The binder covers a surface of strands and adjoining loops in the N-terminal part of its target, a DUF2977 domain-containing protein from Staphylococcus equorum.

Target sequence: MKIKLNETNEITDYARVGNIVGSIDITDEELPYNFFSEFHPRKFIYDQKLGIIENNNFELHSDFERNNISGAENQIEVIKKQVDEVFKTYSERIKKIEDTLGIKSNS

Starting design, a minibinder of 90 residues: SPRIIEFQLSEGNDSVHFYMEVGDDTATVRVTRNGRSKTVTVPVEKMAGPIRALESAEDDDEVTLTVKDGQLKITDANGNVYTFDLPDAN

The predicted pose of the binder on its target:
Amino acid sequence: MKIKLNETNEITDYARVGNIVGSIDITDEELPYNFFSEFHPRKFIYDQKLGIIENNNFELHSDFERNNISGAENQIEVIKKQVDEVFKTYSERIKKIEDTLGIKSNS
Amino acid sequence: SPRIIEFQLSEGNDSVHFYMEVGDDTATVRVTRNGRSKTVTVPVEKMAGPIRALESAEDDDEVTLTVKDGQLKITDANGNVYTFDLPDAN
């Protein structure tokens, strides 16, 4: 089969049959088990010593999509903190009312 | 077991995946462009040209795979062109 590499040895293209201009030949035995099922451009690197391995710097999402996901996660955390503070405030108010009326809850 | 014809091409900002399972009577073709897929099942006879071109080549360099103008083109050694529409990018 054929693979095509970019300037940093990341795999951008492959063909199990047929040809790609500028590609090199490899054997199917050189492929990790998840190559075809999980392939994305630049997810795999061709290393002459280690063979075809996953790229540690690969990011599935674009920078824009990642920033949006991170922003939403931060928003959820802020809302959670606000909810916790509201519950704390109401718990303190209930306790103050109980103390004023002489009502004592079990601990 | 079905025969698999599969390749992944990059053209500019486009990423195109072609996957074909060739069964006894039907071929199932899935074309994916930038995460959007189009799948069609057709009689094997309708795919005989591309299948023959890709499987019977003694030299893979005689069959050329290109992506242009929203289409995948397979060009065999005789210059026959087999064209597959890609999923819409818009």

All structures and outcomes here come from computation, and none is measured in an experiment. Each variant is built on the running best, initially the starting design, and compared with it.

## Variant 1

Is a gain, a loss or no change in binding predicted from E6L + D60E?

Result: A loss. The binder trades an acid in its first strand for a hydrophobic leucine and lengthens a loop acid by one carbon. Neither this variant nor the starting design is placed reliably on the target, so contacts cannot explain the difference.

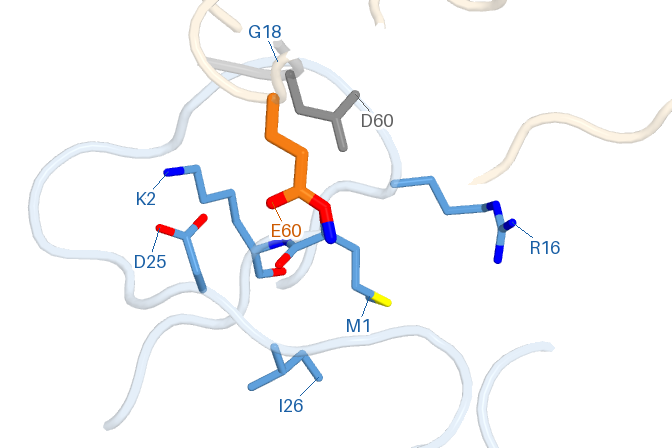
D60E near target K2, R16 and G18, with the old binder overlaid on the new pose, the old side chain gray, the new one orange and target residues blue. Each close-up shows one of several predicted models, with close polar atoms joined by dashes; a bond that most other predictions lack is treated as absent in the text.

## Variant 2

Going by predicted binding, would I regret ordering I5L + E6S + F7Y?

Result: Probably; it is expected to bind worse. These neighbors in the binder's first strand change the branching of one side chain, remove a charge and add a hydroxyl to a ring. The binding mode remains uncertain, and no single replacement can be blamed.

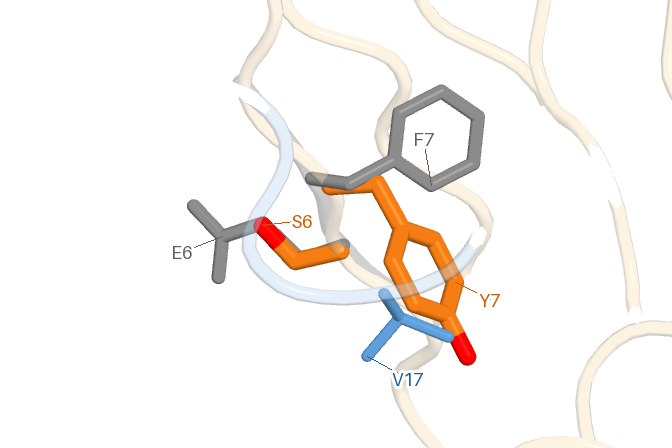
E6S and F7Y near target V17, with the old binder overlaid on the new pose.

## Variant 3

Up, down or flat: where does modelled binding go after S15W + D61Q?

Result: Down. A bulky tryptophan replaces a small serine in the binder's second strand, and a loop acid becomes a neutral amide. There is no trustworthy complex from which to read a cause.

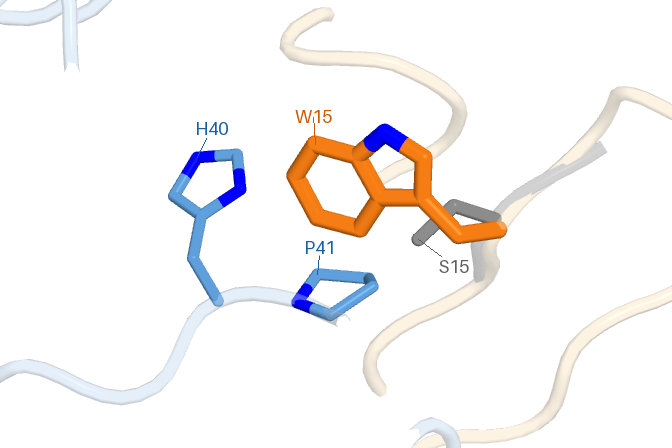
S15W near target H40 and P41, with the old binder overlaid on the new pose.

## Variant 4

Which is predicted to bind more tightly, E6D + F7Y or the running best?

Result: Neither; they look about equivalent. Both first-strand replacements are conservative, keeping an acid at position 6 and an aromatic ring at 7. The binder still finds no definite position, and the starting design stays the running best.

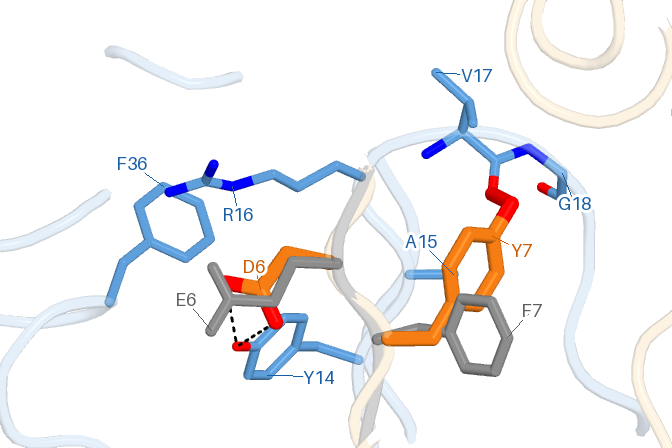
E6D and F7Y near target Y14, A15 and R16, with the old binder overlaid on the new pose.

## Variant 5

Does Q8Y bring a gain, a loss or no change in computed binding?

Result: A large gain. Where the glutamine design has no reliable placement, this one docks in a defined way. Binder Y8, in the first strand, forms a backbone hydrogen bond with target Y14 and rests against target Y14, F39 and P41.

Glutamine could make the same backbone bond, so the ring is the likely cause: it offers a broad, rigid face to a patch of aromatic and proline rings that a flexible amide would cover poorly. Q8Y is carried forward.

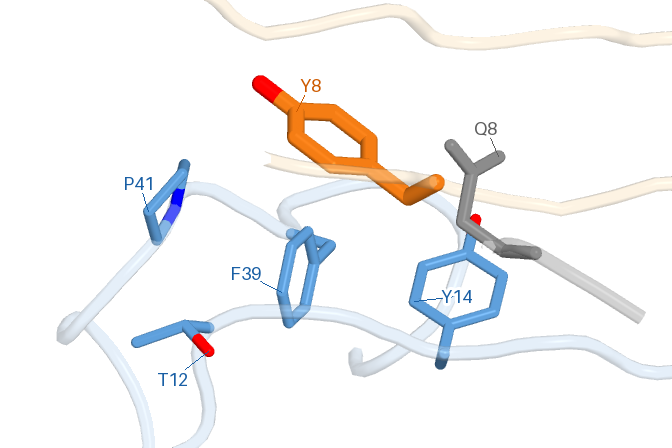
Q8Y with target T12, Y14, F39 and P41.

## Variant 6

Do the predictions make L54A + D60Y an order I would regret?

Result: Very likely; expected binding is far worse. In the running best, L54 of the binder's helix touches target V17, while loop residue D60 lies against target V17 and G18 and bonds backbone to backbone with N19. The variant loses its defined placement. Alanine may be too short to reach the valine, and tyrosine may crowd the loop, but their effects cannot be separated.

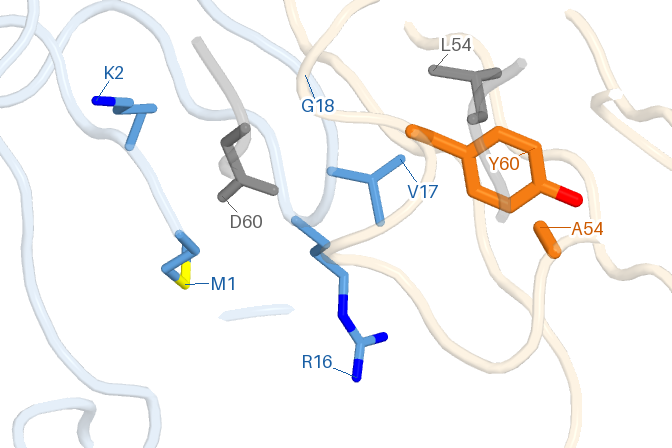
L54A and D60Y near target R16, V17 and G18, with the variant overlaid on the earlier pose.

## Variant 7

After T75V, is predicted binding up, down or flat?

Result: Up. Position 75, in the binder's sixth strand, makes no lasting target contact before or after. Valine swaps threonine's hydroxyl for a methyl and suits strands well, so it may help the binder's own fold, though the contacts do not show this. T75V joins Q8Y in the running best.

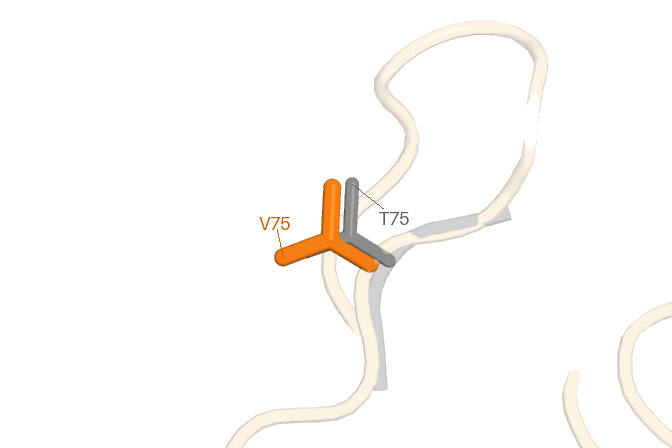
T75V, with no target residue close enough to be drawn.

## Variant 8

Compare L65V with the running best: which is modelled to hold the target more tightly?

Result: The running best, by a wide margin. Binder L65, in the fifth strand, touches target G18 and shares a backbone hydrogen bond with N19. With valine, the docking becomes uncertain. In this design, the shorter side chain may fail to reach the glycine, a residue that allows unusually close approach to the backbone.

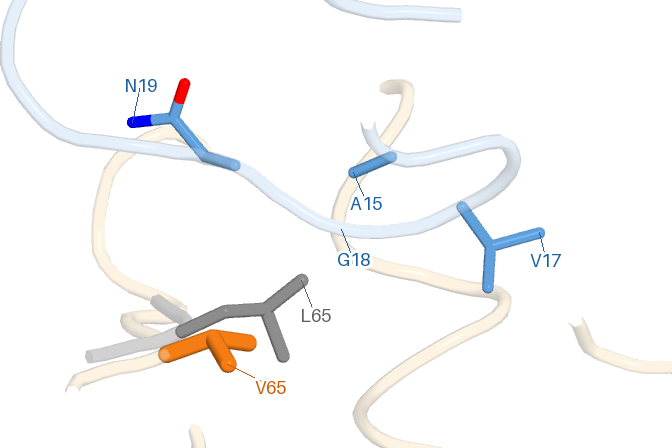
L65V near target A15, V17, G18 and N19, with the variant overlaid on the earlier pose.

## Variant 9

Gain, loss or no change in expected binding from D61T?

Result: A large loss. Binder loop residue D61 forms a salt bridge with target K2. Threonine has no charge to offer the lysine, and the variant cannot be placed with confidence, which suggests that the charge pair helps anchor the loop.

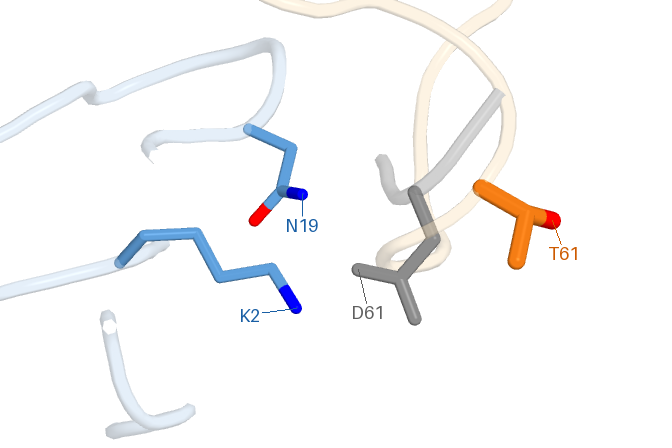
D61T near target K2 and N19, with the variant overlaid on the earlier pose.

## Variant 10

Would I regret ordering G49N + A89P, judging by modelled binding?

Result: No, predicted binding improves. Neither binder position, 49 in the helix or 89 in the terminal loop, holds a steady target contact in either design. The binder shifts on the target, and its L65 no longer touches target G18. Both replacements restrict backbone freedom, which might help, but the contacts leave the gain unexplained. Both are kept.

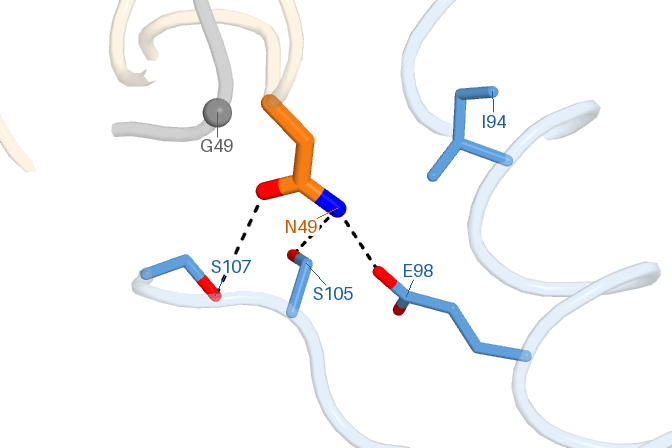
G49N with target I94, E98, S105 and S107, the old binder overlaid on the new pose.

## Variant 11

Up, down or flat: computed binding after D60P + L65P?

Result: Sharply down. In the running best, binder D60 and L65 each form a backbone hydrogen bond with target N19, and D60 also touches V17 and G18 and bonds to the G18 backbone. In the shifted complex, P60 retains only the V17 contact and P65 merely grazes N19. Proline lacks an amide hydrogen and constrains the chain, so it plausibly disrupts backbone pairing at either site or both.

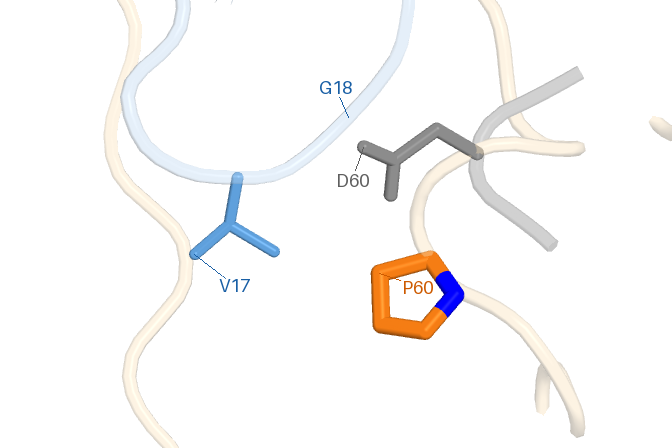
D60P near target V17 and G18, with the old binder overlaid on the new pose.

## Variant 12

Which has the tighter predicted binding, D61S or the running best?

Result: The running best, by far. Serine loses the salt bridge to target K2 and finds no steady substitute. The binder moves, and its D60 loses contact with target V17 and G18, including the hydrogen bond to G18. Two neutral hydroxyl residues have now each cost heavily at position 61, pointing to a need for negative charge.

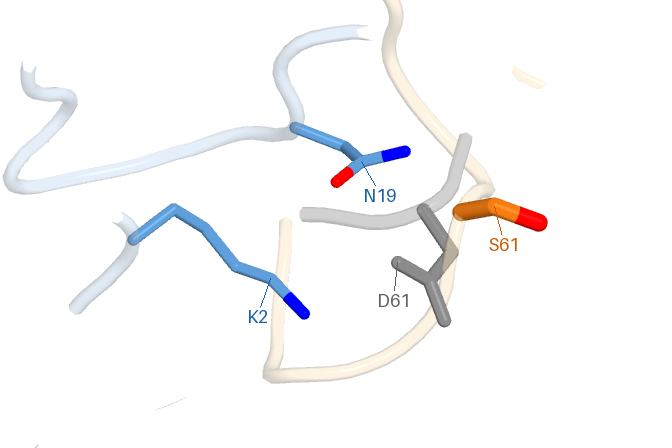
D61S with target K2 and N19.

## Variant 13

What is predicted for L65K + P87I: gain, loss or no change?

Result: A large loss. Binder L65 pairs its backbone with target N19, whereas loop residue P87 has no lasting target contact. The variant has no dependable binding mode. Lysine may bring an unwelcome charge near a largely nonpolar stretch of the target, although losing the proline could also contribute.

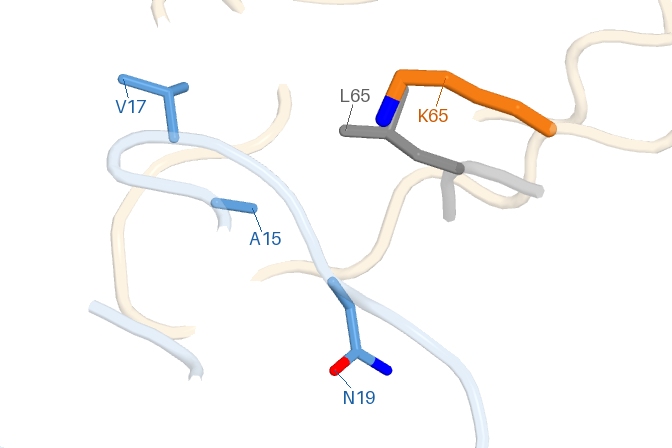
L65K near target A15, V17 and N19, with the variant overlaid on the earlier pose.

## Variant 14

Is T66S + D69N something I would regret ordering, as far as computed binding goes?

Result: No, it is expected to bind better. The binder loses a methyl group in its fifth strand and a negative charge in a loop. Its position shifts, but neither site steadily engages the target before or after, so the reason is unclear. Both replacements are carried forward.

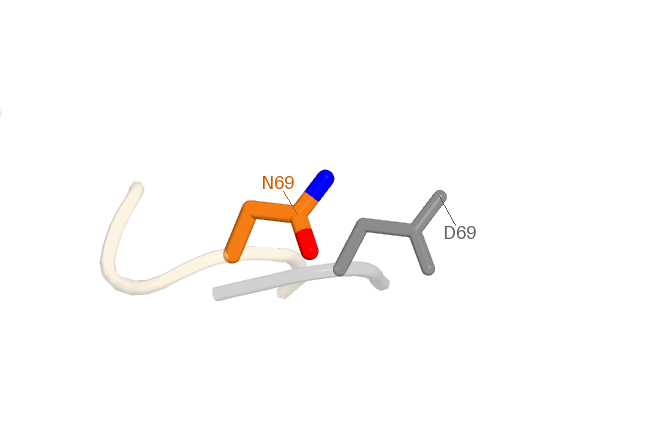
D69N, with no target residue near enough to be shown.

## Variant 15

Does F7Y + Y8A send modelled binding up or down, or leave it flat?

Result: Far down. Binder F7 rests on target A15, and Y8 covers target Y14, F39 and P41; after the replacements, no clear placement remains. Losing the ring at position 8 is the likelier cause, given the effect of Q8Y alone. F7Y is not cleared, however, because its earlier appearances are in combinations that lack a defined interface.

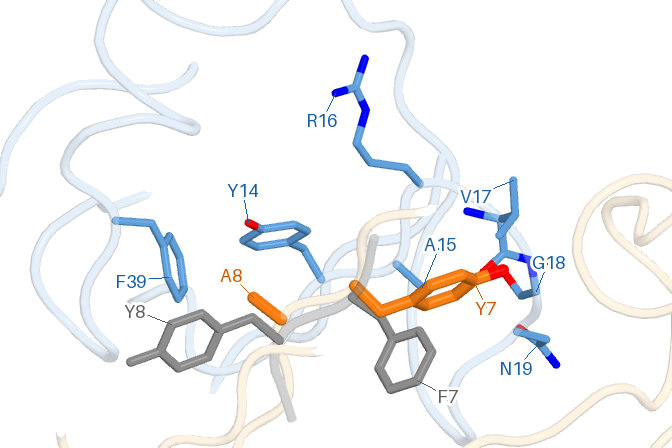
F7Y and Y8A near target Y14, A15 and F39, with the variant overlaid on the earlier pose.

## Variant 16

Compare V22E + N34D + L65V with the running best: which is expected to bind more tightly?

Result: The variant. Its new acids sit in binder loops without steady target contacts, and V65 keeps the backbone bond to target N19. Elsewhere, binder R3 gains a contact with target V17 as I5 loses one, and binder I4 now meets target R16. All three replacements are kept.

L65V alone is very costly in variant 8, where the leucine it replaces touches target G18. That contact disappears in variant 10, which may make a shorter side chain acceptable. The added acids could also compensate, so no one replacement earns the credit.

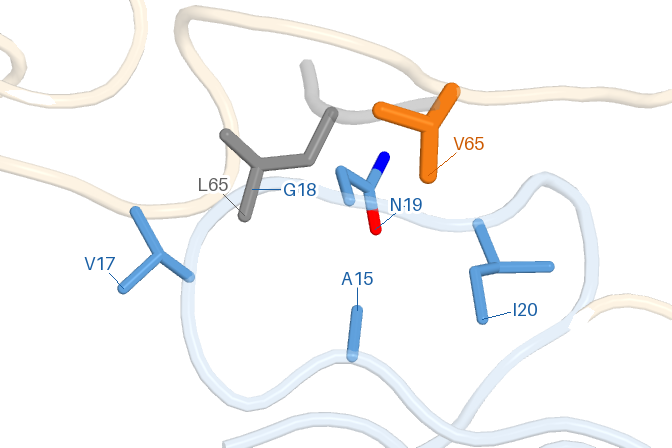
L65V with target A15, V17, G18, N19 and I20.

## Variant 17

Gain, loss or no change in predicted binding from T28N?

Result: Essentially no change. One neutral polar residue replaces another in the binder's third strand, and neither has a lasting contact with the target. The running best keeps its threonine.

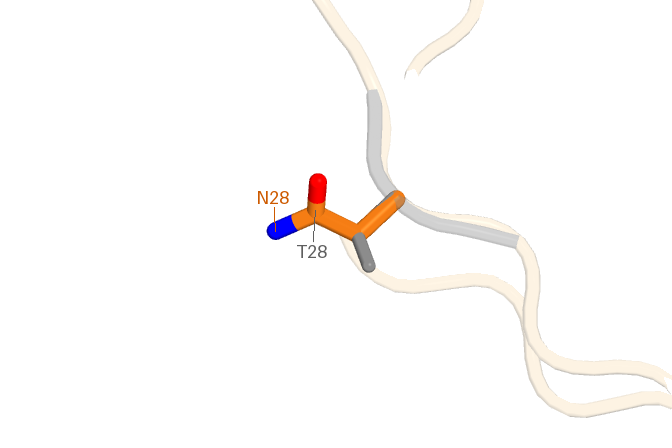
T28N, with the old binder overlaid on the new pose and no target residue close enough to be drawn.

## What the target wants

The best design overall is variant 16, which carries Q8Y + V22E + N34D + G49N + L65V + T66S + D69N + T75V + A89P. It has a confidently modelled interface and is predicted to bind far better than the starting design.

Final sequence: SPRIIEFYLSEGNDSVHFYMEEGDDTATVRVTRDGRSKTVTVPVEKMANPIRALESAEDDDEVTVSVKNGQLKIVDANGNVYTFDLPDPN

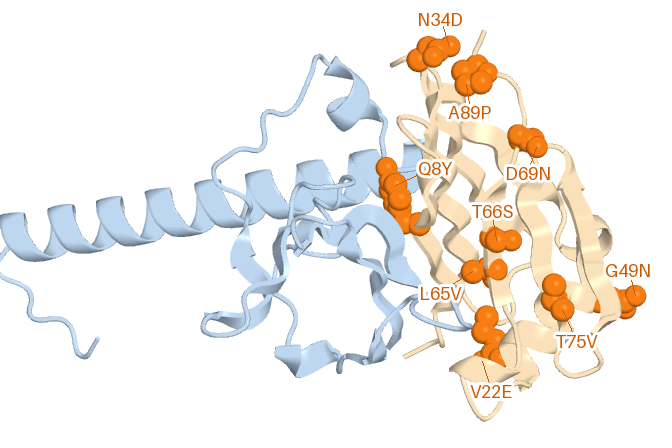
The whole final complex, with the target pale blue, the binder pale orange and side chains that differ from the start as orange spheres.

The predictions favor a binder whose first strand pairs with the target's backbone at Y14 and R16 and presents an aromatic ring at position 8 to target Y14, F39 and P41. Tyrosine there is the only single replacement to give a large gain. Alongside it, binder E6 forms a salt bridge with target R16, F7 and L9 meet the nonpolar target A15 and I20, and S10 hydrogen-bonds with target T12 and D13. These supporting roles come from the modelled structure, as no variant isolates them.

They also favor a second attachment, in which binder D60, V63 and V65 form backbone hydrogen bonds with target N19 and an acid at position 61 pairs with target K2. Binder L54 adds a hydrophobic contact with target V17. Position 65 appears to suit a nonpolar side chain, with the choice of leucine or valine depending on the rest of the design. Replacements outside the contacts can help too, for less evident reasons.

The predictions argue against neutralizing binder D61. With less certainty about individual blame, they also argue against alanine at 8 or 54, a bulky ring at 60, lysine at 65, and proline at 60 or 65, where the binder's backbone bonds to the target.